Researcher: This site mixes exposed hydrophobic side chains with acidic and polar ones, so an antibody must cover the greasy patches without burying charges that have no partner. The target is a ubiquitin-like domain-containing protein from Dictyostelia.

Its sequence is: MILQVRVKFPSDYPVIYKTIRLDNSLTVQEAILAIGEAINVTPSSDLGLFLPDEAKCLADTSLLSSYEQFQNASYIELKSKKSAKGDNSNCCTIM

The starting antibody Fv is: VH: QVQLVQSGAEVKKPGSSVKVSCKASGGTFNDYPIHWVRQAPGQGLEWIGRIVPDIDVANYNQKFKGRATITADKSTSTAYMELSSLRSEDTAVYYCARYDFGSSNINVYWGQGTLVTVSS VL: QIQLTQSPSSLSASVGDRVTITCSASSSILLGYWYQQKPGKAPKAWIYYASNLASGVPSRFSGSGSGTDYTLTISSLQPEDFATYYCQQLISLPYTFGGGTKVEIK

A model of the two together, with the target as the first chain:
């Protein structure tokens, strides 16, 4: 299902927020690629997707549809996985 | 230096099945979806489906649902695409591909292609 | 699913010509790639994110567009540029390709 998703970007990006159409059958990794395309910025390998006010990123190989909160979130955040102190590492891509 | 190496060409009779392999080397296998794309002679590119090896989930183009099966063997870093009930219009070069986000150029790695010929 | 229509399906051009290829989508997309393919070879990623040249691609190539309409332009065609070019969307499954544009020697 294609969703309208409000994305919050890192503070050093040229865009603060952008609403993007995302297919929720994509993995988190595939979604990050589509988000980068929307703002014409290649995402660094250490970026993850976060639900609002969550310290733990979504797992890179999981489908967006596997997260029930994703459909109802007011926004999702694209930011560095390393900014999250004390997190379990199951959401990260190793680089 | 991600490399995708595919199995060799195949000649098949109508009604049979073919299973094409795609062995990945030079990177982590589990972290990246493997896609299958075919190209009939003189024709364009057609997406068949993809598998996410880490979670063992495959998605298919509806055109191939019921005939295509995509699997992965994490222990050998190998993806497979099986197409059943073959017809002459399934004659094509079959490619595997890996989209590698996290590089500065968003690379796509392609296998060398596998010619499958379906003839009576 | 999202259909991509490339235009023209083929063209004949001379070395030095300016060439423009279009890709039109059935609904608003984000164009993931343009590919170059030569006979008997796998496609090569040529332009990503509509406008960014892949590594090693000559600066005579450019891409532009947004929404439903995208272009690939070659400012001065060279002998090595004779190939088939494909566009691809990566916003939703099934991923889809344009039908291709074959660039031939006049």
């Amino acid at each position: 299902m294609i969703l309208q998703v409000r994305v919050k970007f890192p503070s050093d990006y040229p865009v603060i927020y952008k609403t993007i159409r995302l297919d929720n059958s994509l993995t988190v990794q595939e979604a990050i690629l589509a988000i980068g395309e929307a703002i014409n910025v290649t995402p660094s390998s250490d970026l993850g997707l976060f639900l609002p006010d969550e310290a733990k990123c979504l797992a890179d190989t999981s489908l967006l549809s596997s997260y029930e909160q994703f459909q109802n979130a007011s926004y999702i955040e694209l930011k560095s996985k390393k900014s999250a102190k004390g997190d379990n590492s199951n959401c990260c891509t190793i680089m | 230096q991600v490399q995708l190496v595919q199995s060799g060409a195949e000649v098949k009779k109508p009604g049979s099945s073919v299973k094409v392999s795609c062995k990945a080397s030079g990177g982590t296998f589990n972290d990246y979806p493997i896609h299958w794309v075919r190209q009939a002679p003189g024709q364009g590119l057609e997406w068949i489906g993809r598998i996410v090896p880490d979670i063992d989930v495959a998605n298919y183009n509806q055109k191939f649902k019921g005939r295509a099966t995509i699997t992965a063997d994490k222990s050998t870093s190998t993806a497979y695409m099986e197409l059943s009930s073959l017809r002459s219009e399934d004659t094509a070069v079959y490619y595997c591909a890996r989209y590698d986000f996290g590089s500065s150029n968003i690379n796509v790695y392609w296998g060398q292609g596998t010619l499958v010929t379906v003839s009576s | 699913q999202i259909q991509l229509t490339q235009s023209p399906s083929s063209l004949s051009a001379s070395v030095g010509d300016r060439v423009t290829i279009t890709c039109s989508a059935s609904s608003s997309i984000l164009l993931g790639y343009w590919y170059q393919q030569k006979p008997g070879k796998a496609p090569k990623a040529w332009i990503y994110y509509a406008s960014n040249l892949a590594s090693g691609v000559p600066s005579r190539f450019s891409g532009s567009g947004s929404g439903t309409d995208y272009t690939l332009t070659i400012s001065s065609l060279q002998p090595e540029d004779f190939a088939t070019y494909y566009c691809q969307q990566l916003i939703s499954l099934p991923y889809t390709f344009g039908g291709g544009t074959k660039v031939e020697i006049k």

Modeller: The structures and binding effects here are computed predictions, not measurements. Numbering runs sequentially along each chain. The heavy chain meets target T27, Q29, E30, L33 and the loop bearing T61 and L63. The light chain covers the target's helix around E37 and its stretch from R21 to L26.

Researcher: Tell me whether light-chain L93Y leaves predicted binding better or worse than the starting design, our first incumbent.

Modeller: Worse. This CDR-L3 leucine rests against target S25 and L26, and its backbone hydrogen-bonds to target D23. The variant has no reliable pose, so crowding by the larger ring is only an inference. Leucine stays.

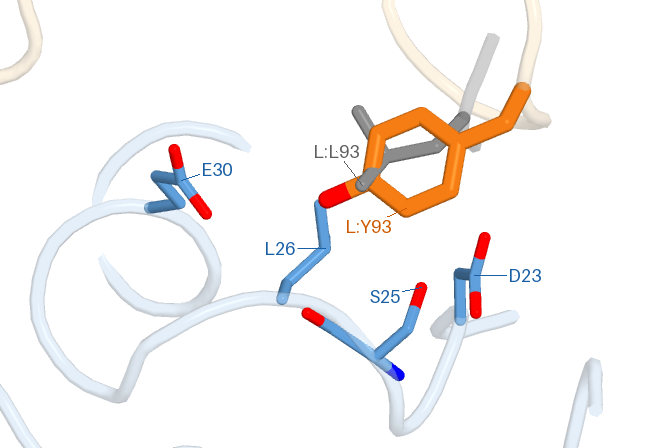
Light-chain L93Y overlaid on the earlier pose, with the old side chain gray, the new one orange, and target D23, S25, L26 and E30 blue. Only one of the repeated predictions is pictured each time, with dashes for its possible hydrogen bonds; some don't hold up in repeat predictions, and the text doesn't count them.

Researcher: Is predicted binding gained or reduced with light-chain L30Y?

Modeller: Gained. In CDR-L1, leucine lies against target A34, E37 and A38. Tyrosine keeps the latter two and trades A34 for target I20, on a neighbouring strand. Spanning helix and strand may outweigh the loss of light-chain L31's backbone hydrogen bond to target E37. This variant becomes the incumbent.

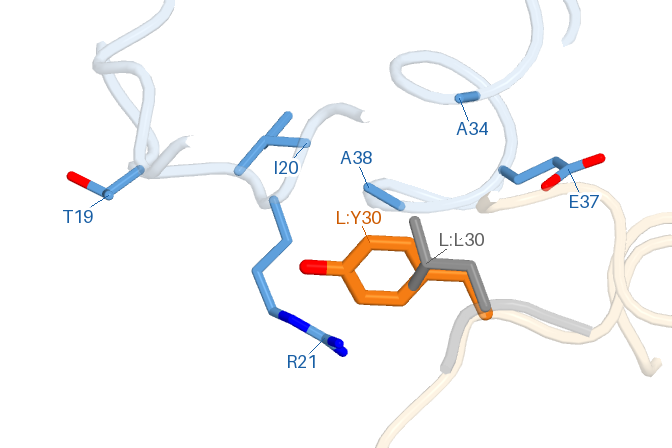
Light-chain L30Y beside target I20, R21, A34, E37 and A38.

Researcher: Could you say whether the antibody should attach better after heavy-chain D31N with light-chain I29V and L93Y?

Modeller: No, it is predicted to attach far less well. Heavy-chain D31 only grazes target T61, and light-chain I29 grazes target R21, whereas light-chain L93 engages target D23 and L26. That makes L93Y a suspect, but no dependable structure emerges and the effects are not separated. None is kept.

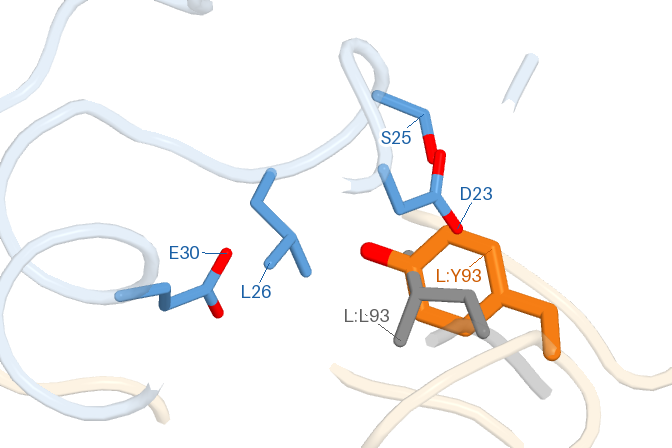
Light-chain L93Y overlaid on the earlier pose, near target D23, S25, L26 and E30.

Researcher: Do heavy-chain D54Y and F101Y with light-chain N52W leave modelled binding better or worse than the incumbent's?

Modeller: Far worse. Heavy-chain D54 hydrogen-bonds to target T61, heavy-chain F101 covers target Q29 and L33, and light-chain N52 hydrogen-bonds to target N40. Large rings replacing two small polar groups could disrupt both bonds, but the variant cannot be placed reliably, and no single replacement takes the blame.

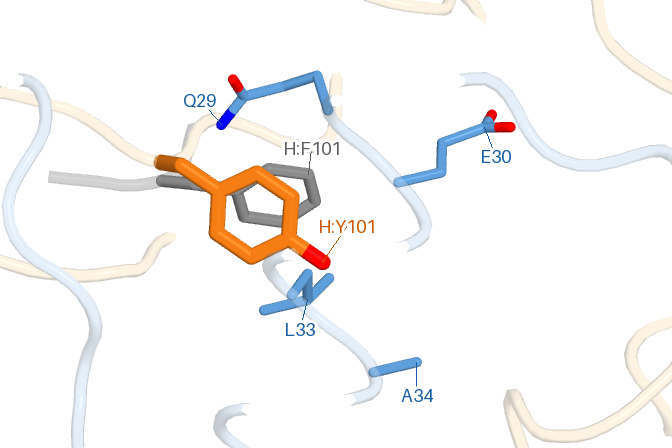
Heavy-chain F101Y overlaid on the earlier pose, near target Q29, E30, L33 and A34.

Researcher: Is computed binding gained or reduced with heavy-chain D31N alone?

Modeller: Neither; it is essentially unchanged. The neutral amide sits more fully against target T61 than the aspartate does, without evident benefit. The incumbent stands.

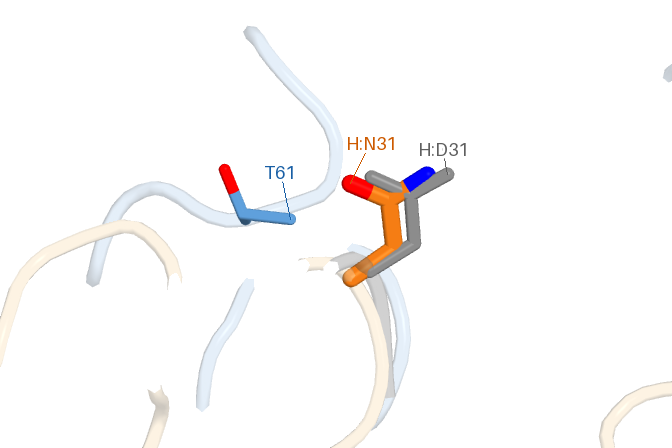
Heavy-chain D31N beside target T61.

Researcher: Is the incumbent, now carrying light-chain Y30, expected to attach better with light-chain L93Y alone?

Modeller: No, far less well. Leucine's contacts with target D23 and L26 give way to no trustworthy pose. Tyrosine apparently fits poorly among these neighbours, which could also account for the earlier triple replacement containing it.

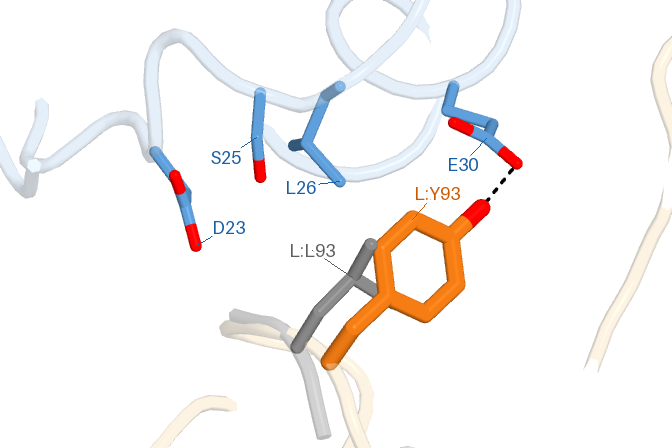
Light-chain L93Y with target D23, S25, L26 and E30.

Researcher: Tell me whether heavy-chain D31N and D54A with light-chain Y95R leave binding better or worse.

Modeller: Neither; predicted binding is about equal. Heavy-chain N31 and A54 both touch target T61, though alanine cannot keep aspartate's hydrogen bond. Light-chain Y95 leans on target L26, while arginine only brushes target L26 and E30. Elsewhere, light-chain L31 and G32 gain backbone hydrogen bonds to target E37. Gains and losses may cancel, and the variant is not adopted.

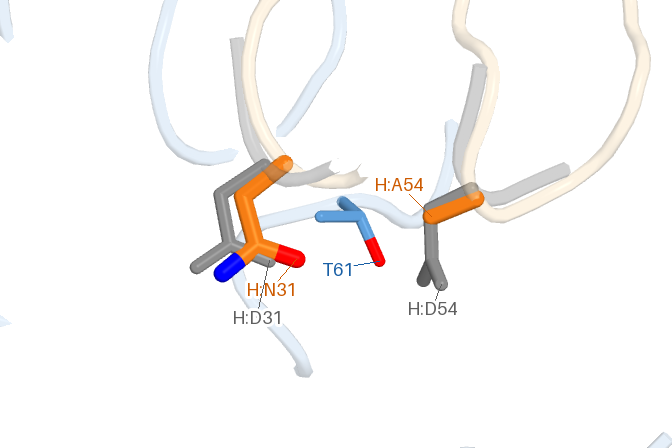
Heavy-chain D54A and D31N around target T61.

Researcher: Is predicted binding gained or reduced with heavy-chain N30S?

Modeller: Neither; it is about the same. Asparagine and serine both merely skim target T61, suggesting that little depends on this CDR-H1 side chain. Asparagine remains.

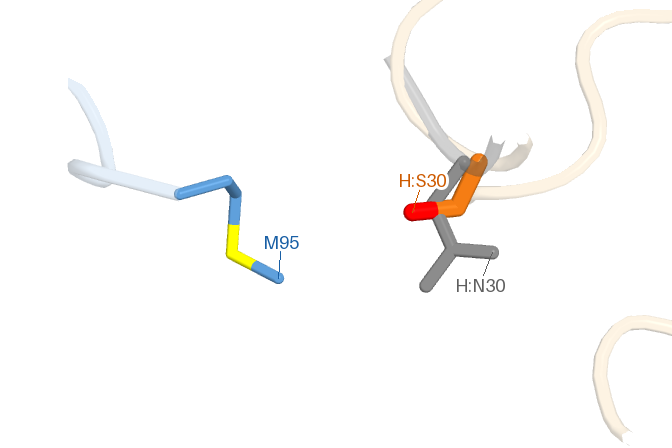
Heavy-chain N30S with target M95.

Researcher: Could you say whether attachment improves after heavy-chain P33E and I55W with light-chain Y95F?

Modeller: No, it is predicted to be far weaker. The original residues contact target E30, L63 and L26, respectively. A new glutamate might repel target E30, and tryptophan might crowd the target's loop. With no credible pose and simultaneous replacements, both ideas remain conjecture.

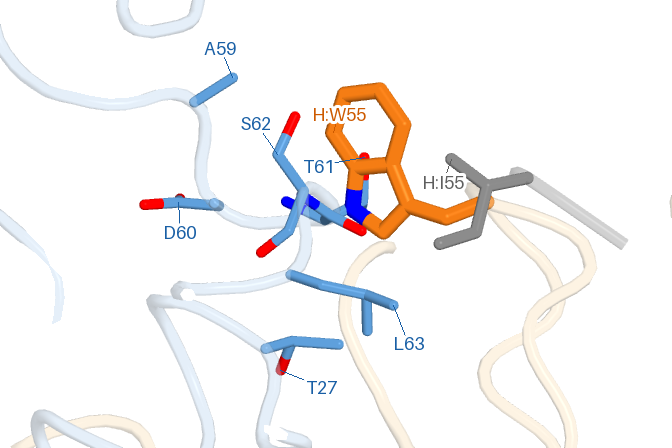
Heavy-chain I55W overlaid on the earlier pose, near target T27, T61 and L63.

Researcher: Does heavy-chain S104G leave modelled binding better or worse?

Modeller: Neither; it looks about equal. This CDR-H3 serine has no consistent target contact, and glycine only just reaches target T42. The side chain seems dispensable, but the incumbent is unchanged.

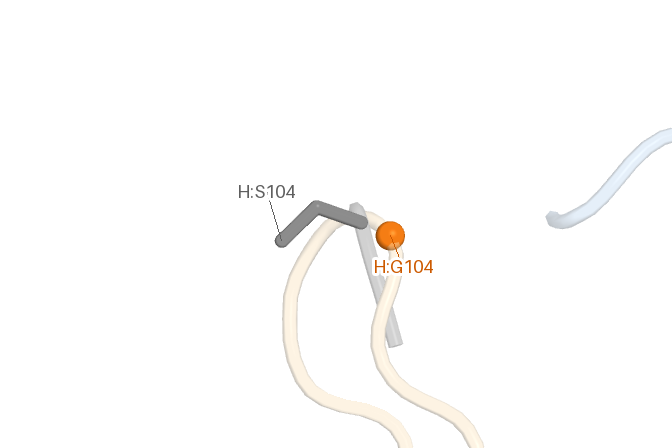
Heavy-chain S104G, with no target residue close enough to draw.

Researcher: Is computed binding gained or reduced with light-chain S92N?

Modeller: Greatly reduced. This CDR-L3 serine tucks against target I2 and D23. Asparagine is also polar but larger, so space may be limiting, although its placement is too uncertain to show a clash.

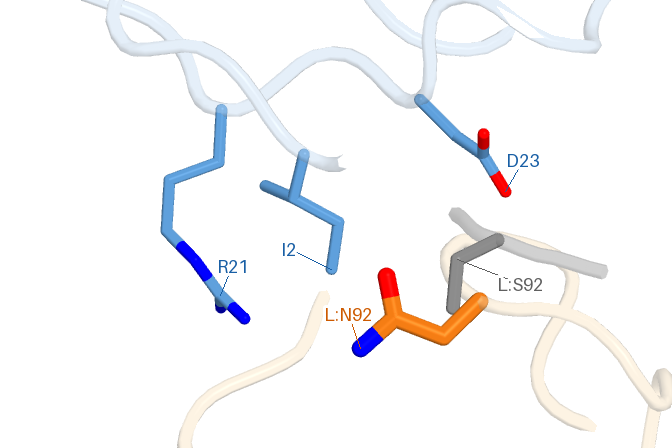
Light-chain S92N overlaid on the earlier pose, near target I2, R21 and D23.

Researcher: Is the antibody expected to attach better with light-chain S92Y?

Modeller: No, far less well. No convincing pose replaces serine's fit against target I2 and D23. With both an amide and an aromatic ring disfavoured, I infer that this position suits a small residue. Serine stays.

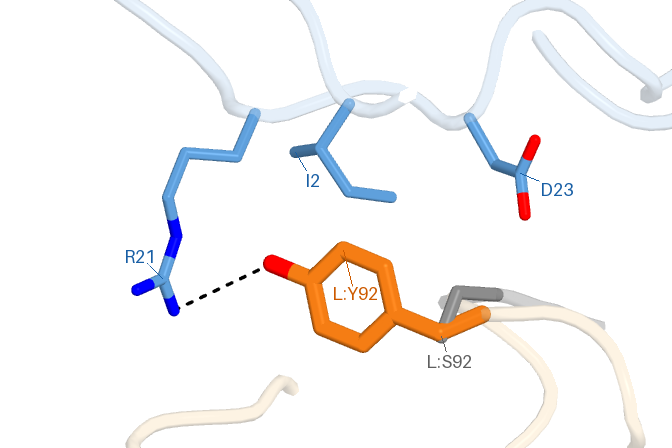
Light-chain S92Y with target I2, R21 and D23.

Researcher: Tell me whether heavy-chain S104G with light-chain L93Y and Y95R leaves predicted binding better or worse.

Modeller: Far better, and this variant becomes the incumbent. Light-chain Y93 retains leucine's backbone hydrogen bond to target D23 and its contact with L26, while also touching and hydrogen-bonding to target E30. Light-chain R95 gives up tyrosine's packing and lightly brushes target L26 and E30. Heavy-chain G104 grazes target T42.

Elsewhere, light-chain Y30 picks up target A34, and light-chain L31 and G32 gain backbone hydrogen bonds to target E37, while light-chain Y49 stops packing against target L33. Perhaps exchanging the ring at light-chain 95 for flexible arginine makes room for Y93, whose hydroxyl suits a carboxylate. No variant isolates that pair from heavy-chain S104G, however, so the credit belongs to the combination.

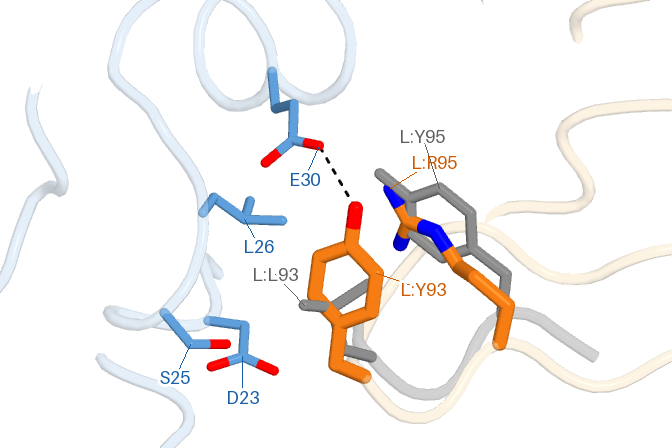
Light-chain L93Y and Y95R with target D23, S25, L26 and E30.

Researcher: Is predicted binding gained or reduced with light-chain L90R?

Modeller: Sharply reduced. Leucine has only a glancing contact with target E37. Arginine offers a complementary charge, yet yields no reliable pose. That slight contact does not explain the loss; disturbed packing within the antibody is one possibility.

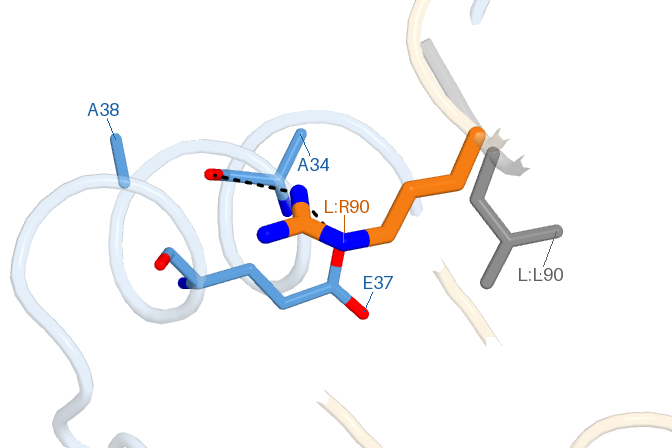
Light-chain L90R with target A34, E37 and A38.

Researcher: Could you say whether the antibody attaches better after light-chain Y49E?

Modeller: No, modelled attachment is far weaker. This CDR-L2 tyrosine hydrogen-bonds to the backbone of target L33 and lies over G36 and E37. Glutamate removes the ring and the hydrogen-bond donor, and may repel target E37, though its position is unresolved.

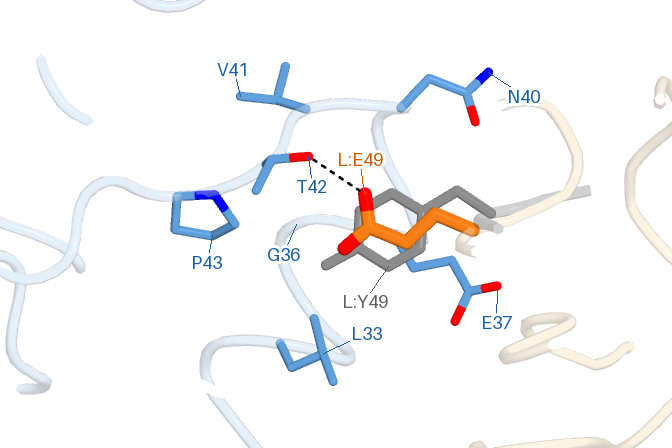
Light-chain Y49E with target L33, G36, E37 and N40.

Researcher: Does light-chain Y30I leave computed binding better or worse than the incumbent's?

Modeller: Far worse. In the incumbent, this tyrosine hydrogen-bonds to the backbone of target R21 and nestles against R21, A34, E37 and A38. The variant has no dependable pose. Isoleucine, like the starting leucine, lacks the reach and hydroxyl that probably favour tyrosine here.

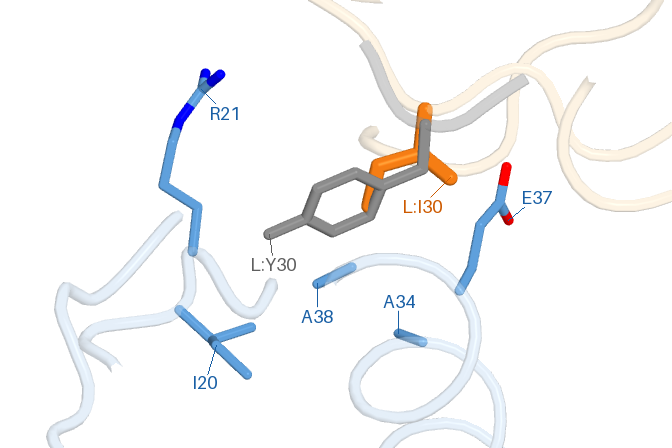
Light-chain Y30I overlaid on the earlier pose, near target I20, R21, A34, E37 and A38.

Researcher: Is predicted binding gained or reduced with heavy-chain F101G plus light-chain S92R and Y93K?

Modeller: Greatly reduced. Glycine removes the ring covering target Q29 and L33, arginine enlarges the small residue beside target I2 and D23, and lysine replaces the tyrosine meeting target L26 and E30. Any could contribute, and there is no trustworthy structure to distinguish them.

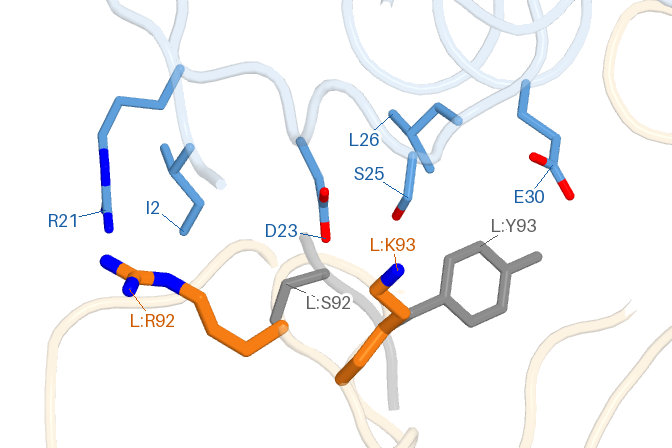
Light-chain Y93K and S92R overlaid on the earlier pose, near target I2, D23, L26 and E30.

Researcher: Which design is best overall?

Modeller: The one carrying heavy-chain S104G and light-chain L30Y, L93Y and Y95R. It is predicted to bind far better than the start, with moderate confidence in its interface.

Its sequence is: VH: QVQLVQSGAEVKKPGSSVKVSCKASGGTFNDYPIHWVRQAPGQGLEWIGRIVPDIDVANYNQKFKGRATITADKSTSTAYMELSSLRSEDTAVYYCARYDFGSGNINVYWGQGTLVTVSS VL: QIQLTQSPSSLSASVGDRVTITCSASSSIYLGYWYQQKPGKAPKAWIYYASNLASGVPSRFSGSGSGTDYTLTISSLQPEDFATYYCQQLISYPRTFGGGTKVEIK

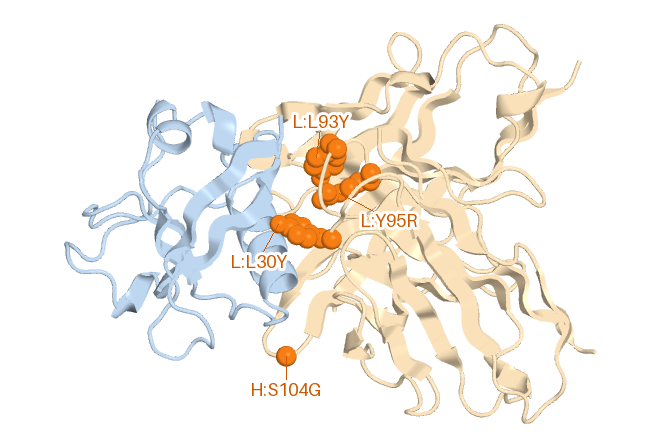
The final complex, with the target pale blue, the binder pale orange, and side chains differing from the start as orange spheres.

Researcher: What does this target want from a binder?

Modeller: The predictions favour tyrosines that combine packing with hydrogen bonding: light-chain Y30 between the target's strand and helix, light-chain Y49 along that helix, and light-chain Y93 at target L26 and E30. The last is favoured only alongside light-chain R95 and heavy-chain G104, so a replacement that loses alone can still belong in a better combination. Light-chain 92 does best as a small serine, while the CDR-L1 backbone supplies partners for target E37.

The best design also retains heavy-chain R50's salt bridge to target E30 and heavy-chain F101's ring against target Q29 and L33, though neither is tested alone. Heavy-chain 30, 31 and 104 tolerate modest replacements. The predictions argue against enlarging light-chain 92, placing arginine at light-chain 90 or glutamate at light-chain 49, and trading light-chain Y30 for a shorter aliphatic side chain.